The binder covers a patch of toxin YoeB from Candidatus Kaiserbacteria where a helix ends in a loop, followed by a short helical turn and flanked by strands. The binder is a nanobody, and numbering runs sequentially along each chain, not by an antibody scheme. All structures and outcomes here are computed: plausible predictions that no experiment has checked.

Target: MIIGYDRTFEKKYAKLSQKVREQFKKRRDLFIQDPYHPLLYNHALHEPYAGCRCISVTGDYRAIFYHVSDSIVRFINIGTHHELFGT

Starting nanobody: DVQLVESGGGLVQAGGSLGLSCAASGTIRSINNMGWYRQAPGKQREMVATSLSTGDTYYADSAKGRFTISRDNAKNTVYLQMNSLKPEDTAVYYCNYRITGMRRPGPSYWGQGTQVTVSS

Co-folded model of the target and the binder:
Amino acid sequence: MIIGYDRTFEKKYAKLSQKVREQFKKRRDLFIQDPYHPLLYNHALHEPYAGCRCISVTGDYRAIFYHVSDSIVRFINIGTHHELFGT
Amino acid sequence: DVQLVESGGGLVQAGGSLGLSCAASGTIRSINNMGWYRQAPGKQREMVATSLSTGDTYYADSAKGRFTISRDNAKNTVYLQMNSLKPEDTAVYYCNYRITGMRRPGPSYWGQGTQVTVSS
């Protein structure tokens, strides 16, 4: 599996605390091995993110991605649930 | 086809320990995730601990520091050592086997469950 990152993701990622960045790396490594592991809560999104999926990074932080192909995934955004979805 | 045979449930006093075992047989894939889930009355089934065939392990927050998952890949068997048990750990514990490394969800198999009851 090849993982790419959008410019928006990279900008937000760089502003995260070291703790959240390290947790994202752990969840990304888990995602590569078992993308449907229960800790990831991998699910499809609706409305402004239709065609994208979401995984949990922390209790509040989420990462949004889509499949470019069967072997290529692209992360497009990261943030708290409120920052991403306004709730 | 995968069959799971669970053993080890029972009644134990709070603060006690209990070991669970689950052996998988049939068409076993080398890249998989085996683990333990539990369901208490009136609750949804929840993950307790998982062990990937790579050796990596993952725990629910409620299990960290008290429970230890291990596996024997040669026997296709996963174990759950439960220490410092609490009444809130009372549940039916289910073994799970799932094929991993796929873009789409792989096939998942479940054991019949074993009751764990922790008395105060």

At the start, the nanobody's CDR2 meets target L30, Q33, H37 and L39, and its framework rests on P38 and L39. CDR1 touches target D34, while CDR3 reaches D34, Y36, H67 and D70. Below, residues belong to the nanobody unless marked as the target's. Each design is made from, and compared with, the best so far, called the working design.

For T50D, R98F, T100V and G101L together, the predicted effect is unfavorable for binding. No reliable pose emerges. The swaps remove T50's hydrogen bond to target H37 and R98's salt bridge to target D34, but none can be blamed individually.

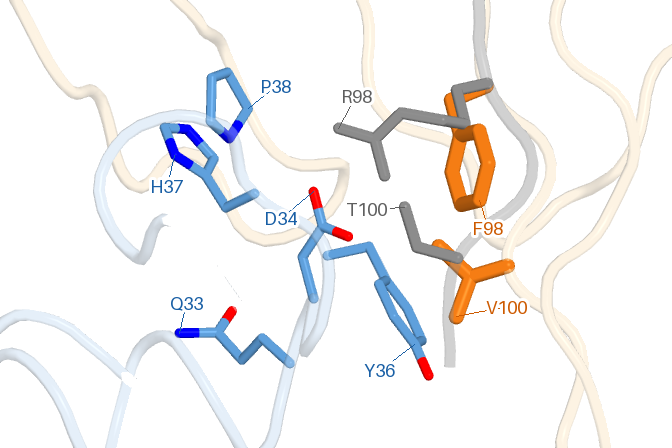
R98F and T100V on the earlier pose near target D34, Y36 and H37, with old side chains gray, new ones orange and target residues blue. Each close-up shows one of several predicted models, with close polar atoms joined by dashes; the text counts only contacts that most of the models share.

On a quick look, D56T seems binding-neutral in the model. The CDR2 aspartate hydrogen-bonds to target Q33, whereas threonine only grazes it, so that bond appears dispensable. D56 stays.

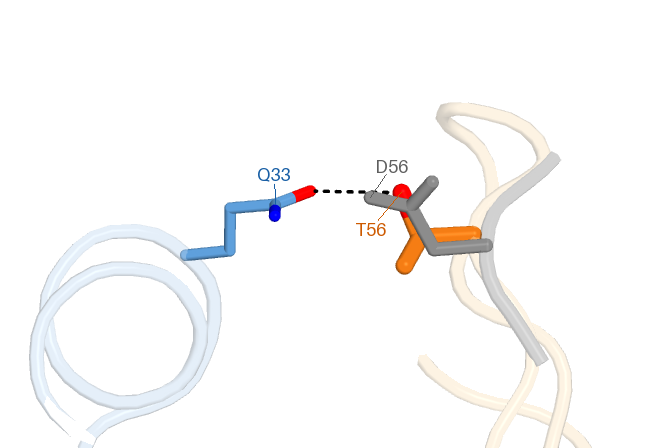
D56T beside target Q33.

The expected effect of T100I on affinity is beneficial. Both side chains pack against target D34, but isoleucine offers more nonpolar surface, which may seat CDR3 better. T50 gains packing on target H37 and M102 on target P35, while R103 loses its packing on target D70. T100I enters the working design.

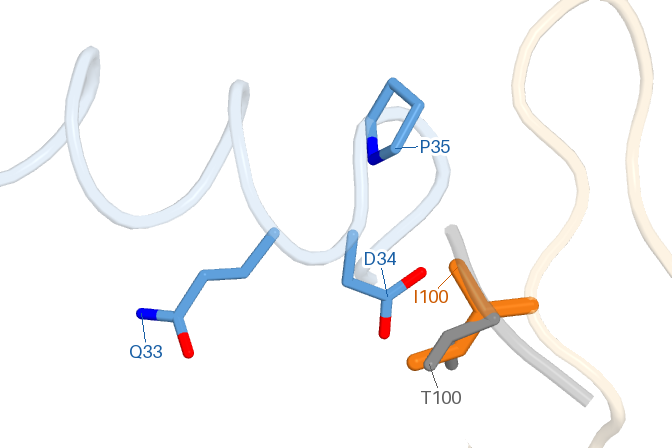
T100I with target Q33, D34 and P35.

With L52Q, D56Q and P105L, predicted binding worsens sharply. There is no dependable pose to inspect. L52 had packed on target Q33 and P105 on target Y36; a more polar residue at 52 or a looser CDR3 without its proline could each be costly.

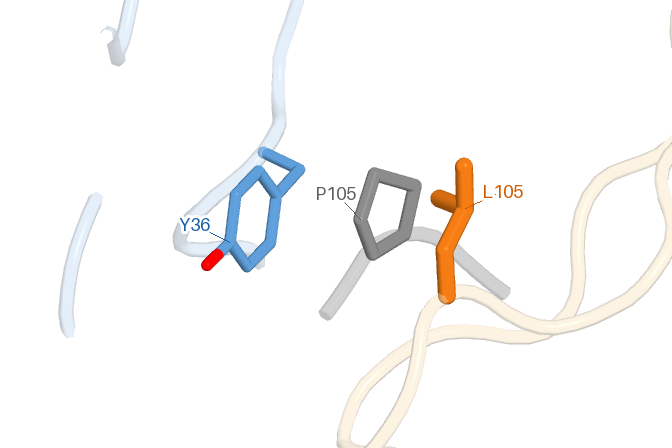
P105L on the earlier pose, beside target Y36.

The takeaway for T54A, Y58K and G101D is that modelled binding deteriorates badly. The pose is again uncertain. Alanine cannot keep T54's hydrogen bond to target Q33, and lysine is probably a poor substitute for the ring lying across target L30, H37 and L39.

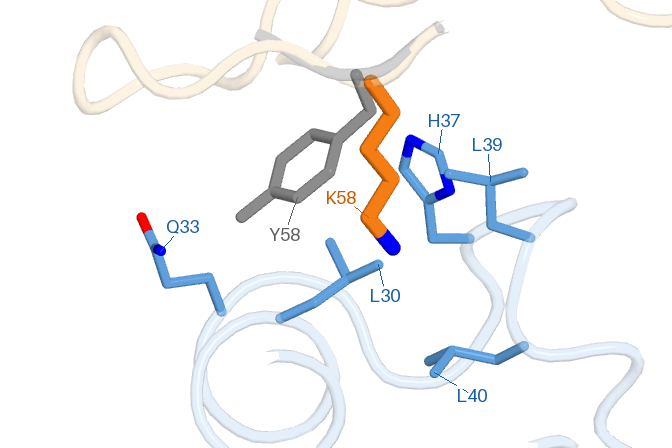
Y58K on the earlier pose, among target L30, Q33, H37 and L39.

For T54S, the computed effect is neutral for binding. Serine keeps the hydroxyl and its bond to target Q33, suggesting that threonine's methyl adds little. R103 regains packing on target D70, but the swap is not carried forward here.

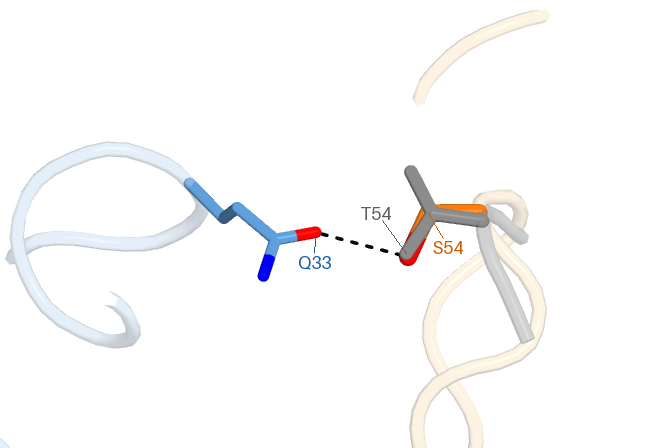
T54S beside target Q33.

At a glance, G101R seems to help predicted binding. Like glycine, arginine only brushes target P35 and Y36, so direct contacts do not explain the gain. R103 packs on target D70 again, though that brought no benefit with T54S. G101R is kept.

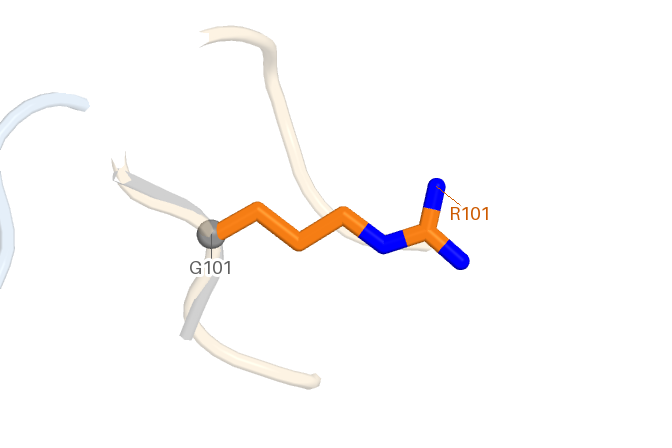
G101R, with no target residue close enough to draw.

The expected effect of L52Y, R98Y and P105V on affinity is strongly detrimental. The model finds no convincing pose. The swaps alter the packing partners of target Q33 and Y36 and remove the positive charge facing target D34.

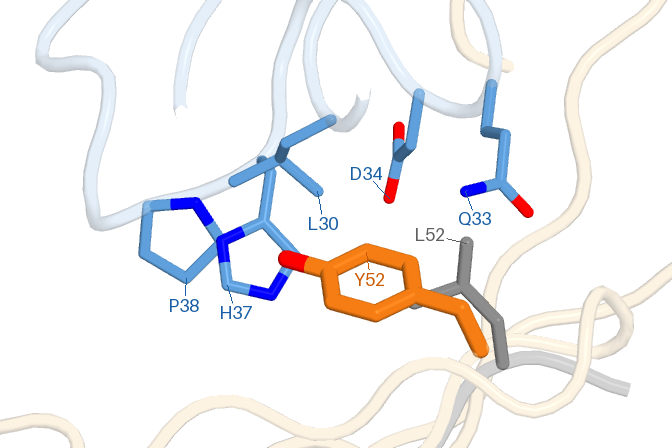
L52Y on the earlier pose, near target L30, Q33, D34 and H37.

With R98F alone, predicted binding worsens greatly. Phenylalanine cannot replace the salt bridge to target D34, and no reliable pose remains. This isolates R98 as important, and its loss could account for the poorer results of both earlier combinations that replaced it.

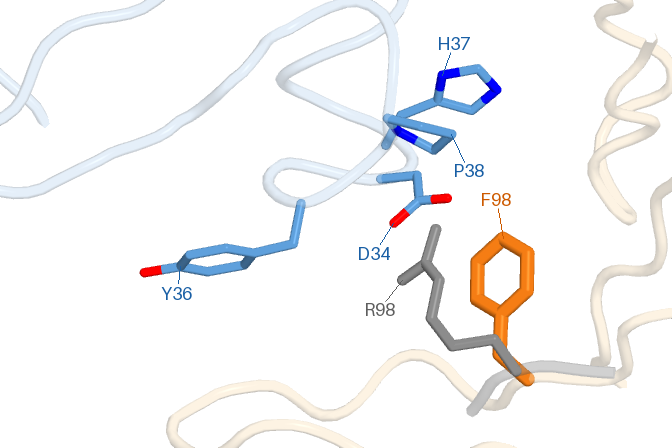
R98F on the earlier pose, near target D34, Y36, H37 and P38.

For T50N, Y58F and R104Q, the upshot is that modelled binding deteriorates. The contacts do not show why. Asparagine still bonds to and packs on target H37, phenylalanine still covers target L30, H37 and L39, and CDR3 position 104 still only skims target Y36. The working design stands.

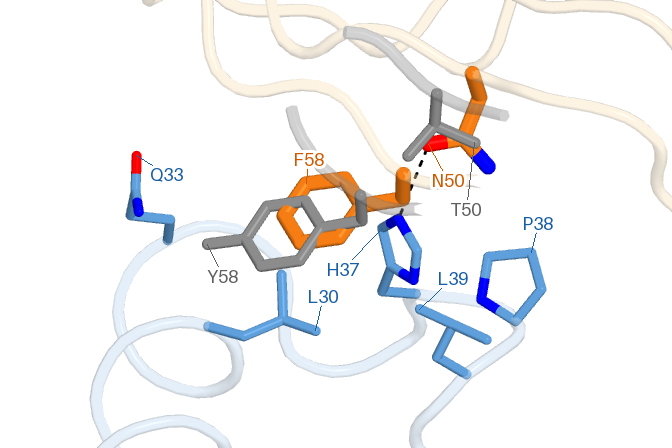
Y58F and T50N with target L30, Q33, H37 and L39.

For D56A, M102I and R104E, the predicted effect is favorable for binding. Alanine gives up the hydrogen bond to target Q33, isoleucine packs on target M1 but no longer on P35, and glutamate remains marginal to target Y36. Fewer contacts hardly explain an improvement, and credit cannot be divided. All three swaps are kept.

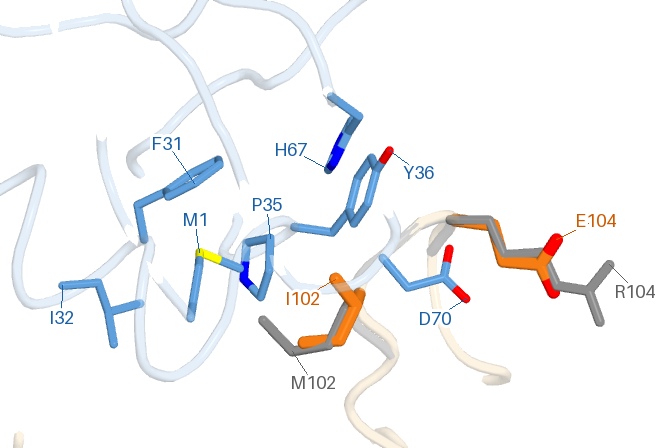
M102I and R104E near target M1, P35, Y36, H67 and D70.

On a first pass, N33Y seems to hurt computed binding. The CDR1 asparagine hydrogen-bonds to target D34; tyrosine instead packs on target H37 and P38, and I102 loses target M1. The added packing apparently does not repay those losses, so N33 stays.

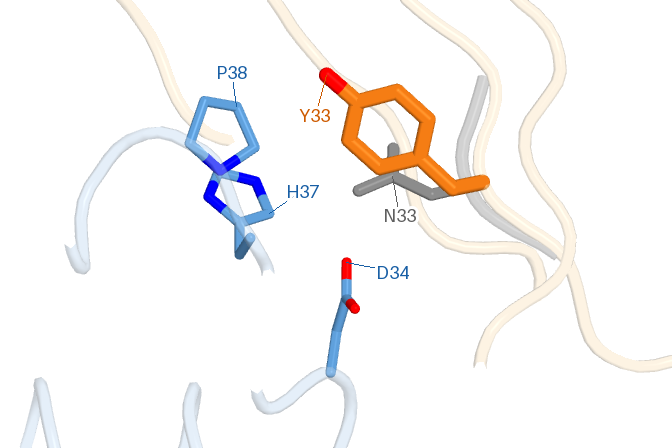
N33Y with target D34, H37 and P38.

The expected effect of R29S, I31K, T54S and I99V on affinity is beneficial. Positions 29 and 31 in CDR1 and 99 in CDR3 make no lasting target contact before or after. S54 keeps the bond to target Q33, and Y58 gains one to the same residue. Since T54S alone was neutral, the other swaps may help indirectly, perhaps through loop shape. All four join the working design.

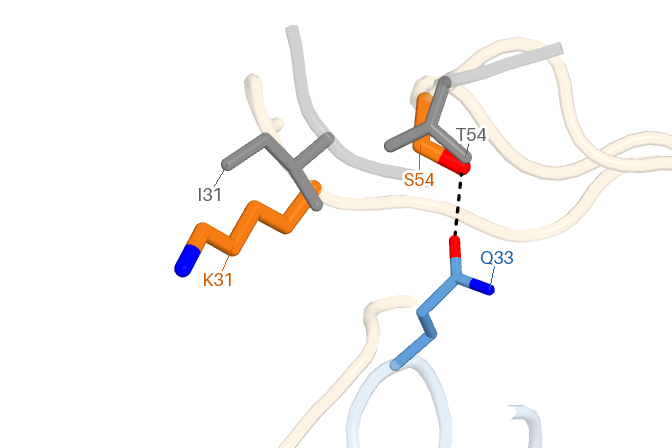
T54S and I31K, with target Q33.

With T50I, A56V, Y58F and I102V, predicted binding worsens markedly. Positions 50 and 58 lose their hydroxyls and their bonds to target H37 and Q33. F58 now packs on target D29, L30 and Q33, V56 on target Q33, and V102 on target D70 instead of M1. Framework Y37 and M47 lose their packing on target P38, and K64 approaches the like-charged target K26. The whole nanobody seems to have shifted.

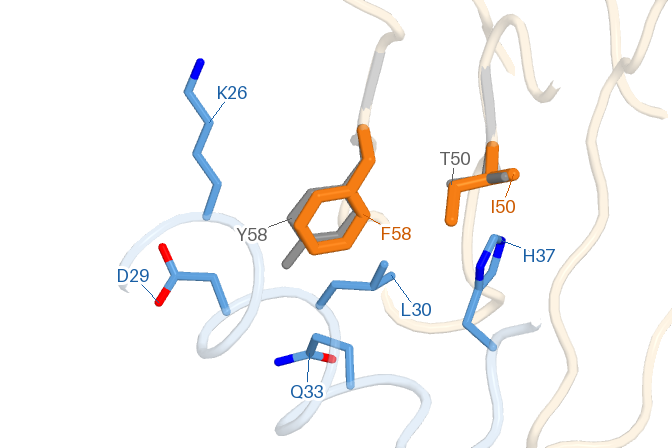
Y58F and T50I, with the old binder laid onto the new pose, near target K26, D29, L30, Q33 and H37.

The takeaway for I100H is that modelled binding deteriorates steeply. Isoleucine packs on target D34, but histidine only grazes target Q33, D34 and P35. L52 also moves from target Q33 to D34, and new CDR3 contacts with target Y36 do not compensate. A flat, polar ring probably fits here less well than a branched aliphatic chain.

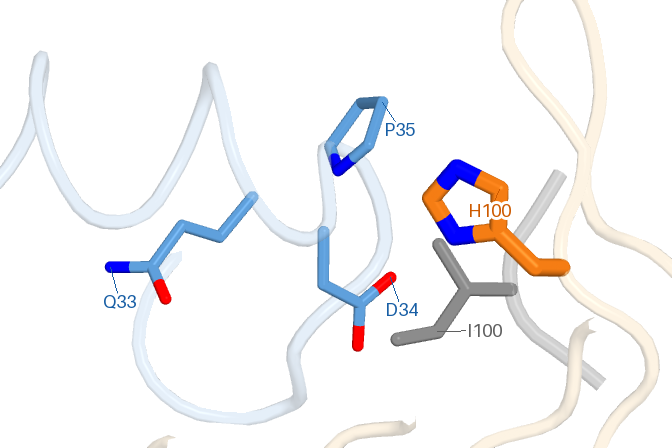
I100H with target Q33, D34 and P35.

For Y58H, the computed effect is neutral for binding. Histidine still covers target L30, H37 and L39, although the bond to target Q33 goes and Y37 loses its packing on target P38. Ring packing may therefore matter more than that bond. Y58 is retained.

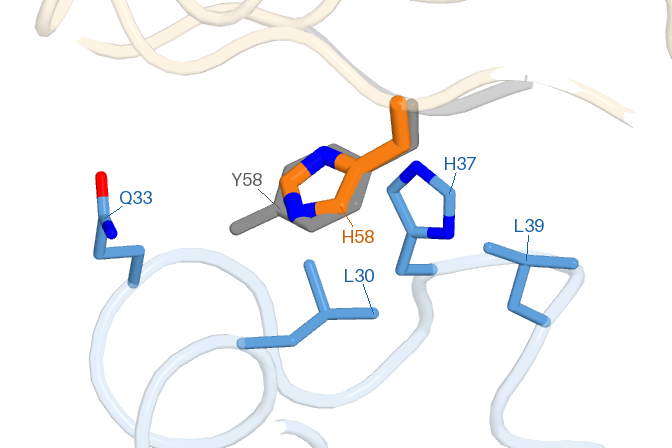
Y58H among target L30, Q33, H37 and L39.

In brief, N33H, S54H, R98E and I100F seem to hurt predicted binding severely. No trustworthy pose is found. Three partners of target D34 change at once, and glutamate at 98 would face it with a like charge, a likely but unisolated cause.

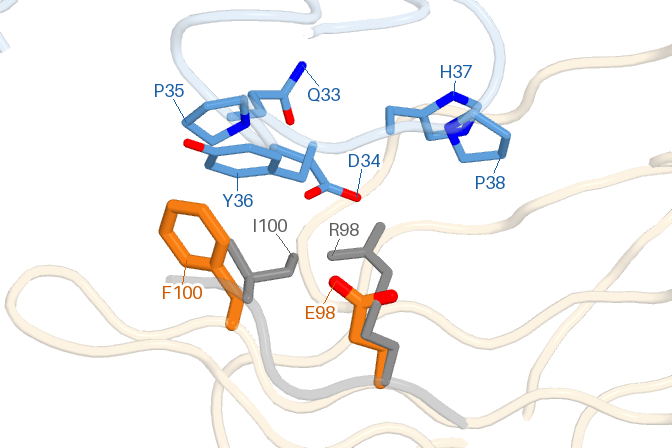
R98E and I100F on the earlier pose, along target Q33 to P38.

The expected effect of L52T, S54A, Y58V and I100M on affinity is heavily detrimental. Positions 52, 54 and 58 all lose hold of target Q33, and valine reaches only target H37, leaving L30 and L39. Methionine still packs on target D34, while M47 loses target P38. Shrinking three CDR2 side chains plausibly thins the interface too far.

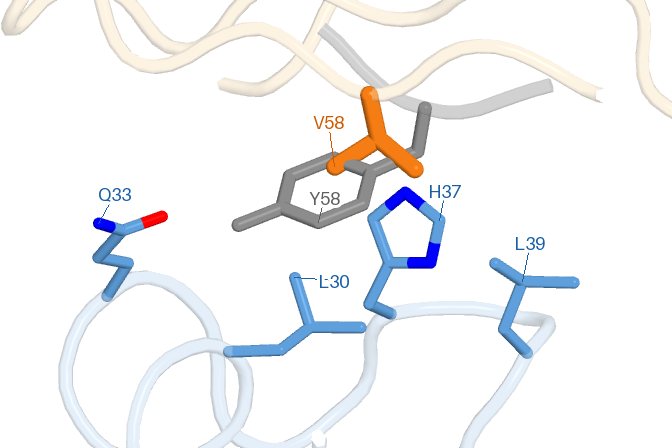
Y58V with target L30, Q33, H37 and L39.

The best design carries R29S, I31K, T54S, D56A, I99V, T100I, G101R, M102I and R104E. It is predicted to bind far better than the start, with a confidently modelled interface.

Final nanobody: DVQLVESGGGLVQAGGSLGLSCAASGTISSKNNMGWYRQAPGKQREMVATSLSSGATYYADSAKGRFTISRDNAKNTVYLQMNSLKPEDTAVYYCNYRVIRIREPGPSYWGQGTQVTVSS

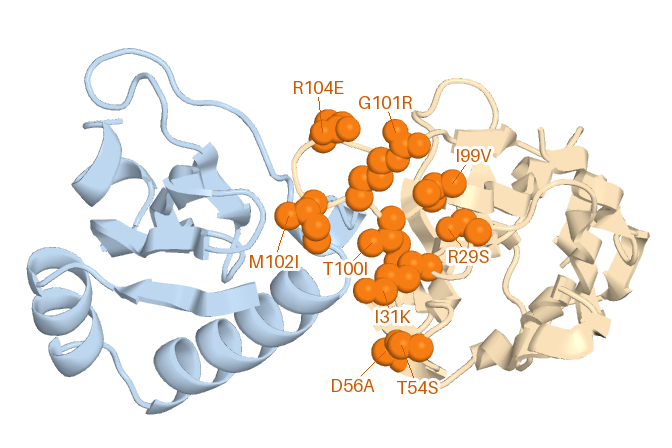
The final complex, with the target pale blue, the nanobody pale orange and side chains that differ from the start as orange spheres.

The predictions favor a binder built around target D34, with arginine at 98 for the salt bridge, asparagine at 33 for a hydrogen bond and isoleucine at 100 for packing. Single swaps support each choice, and argue against F98, Y33 and H100.

On the CDR2 side, they favor a ring at 58, tyrosine or histidine, across target L30, H37 and L39. Target Q33 takes a small hydroxyl at 54 and leucine packing from 52, with no need for a bond from 56. T50 bonds to target H37. Replacements at 50 and 52 fared poorly, though only in combinations.

The remaining contacts are less well tested: Y37 and M47 on target P38, I102 on target M1, P105 on target Y36, and R103, which bonds to target Y36 through the backbone and forms a salt bridge with target D70. The predictions favor keeping these, and avoiding both loss of the positive charge facing target D34 and removal of several CDR2 hydroxyls or large side chains at once.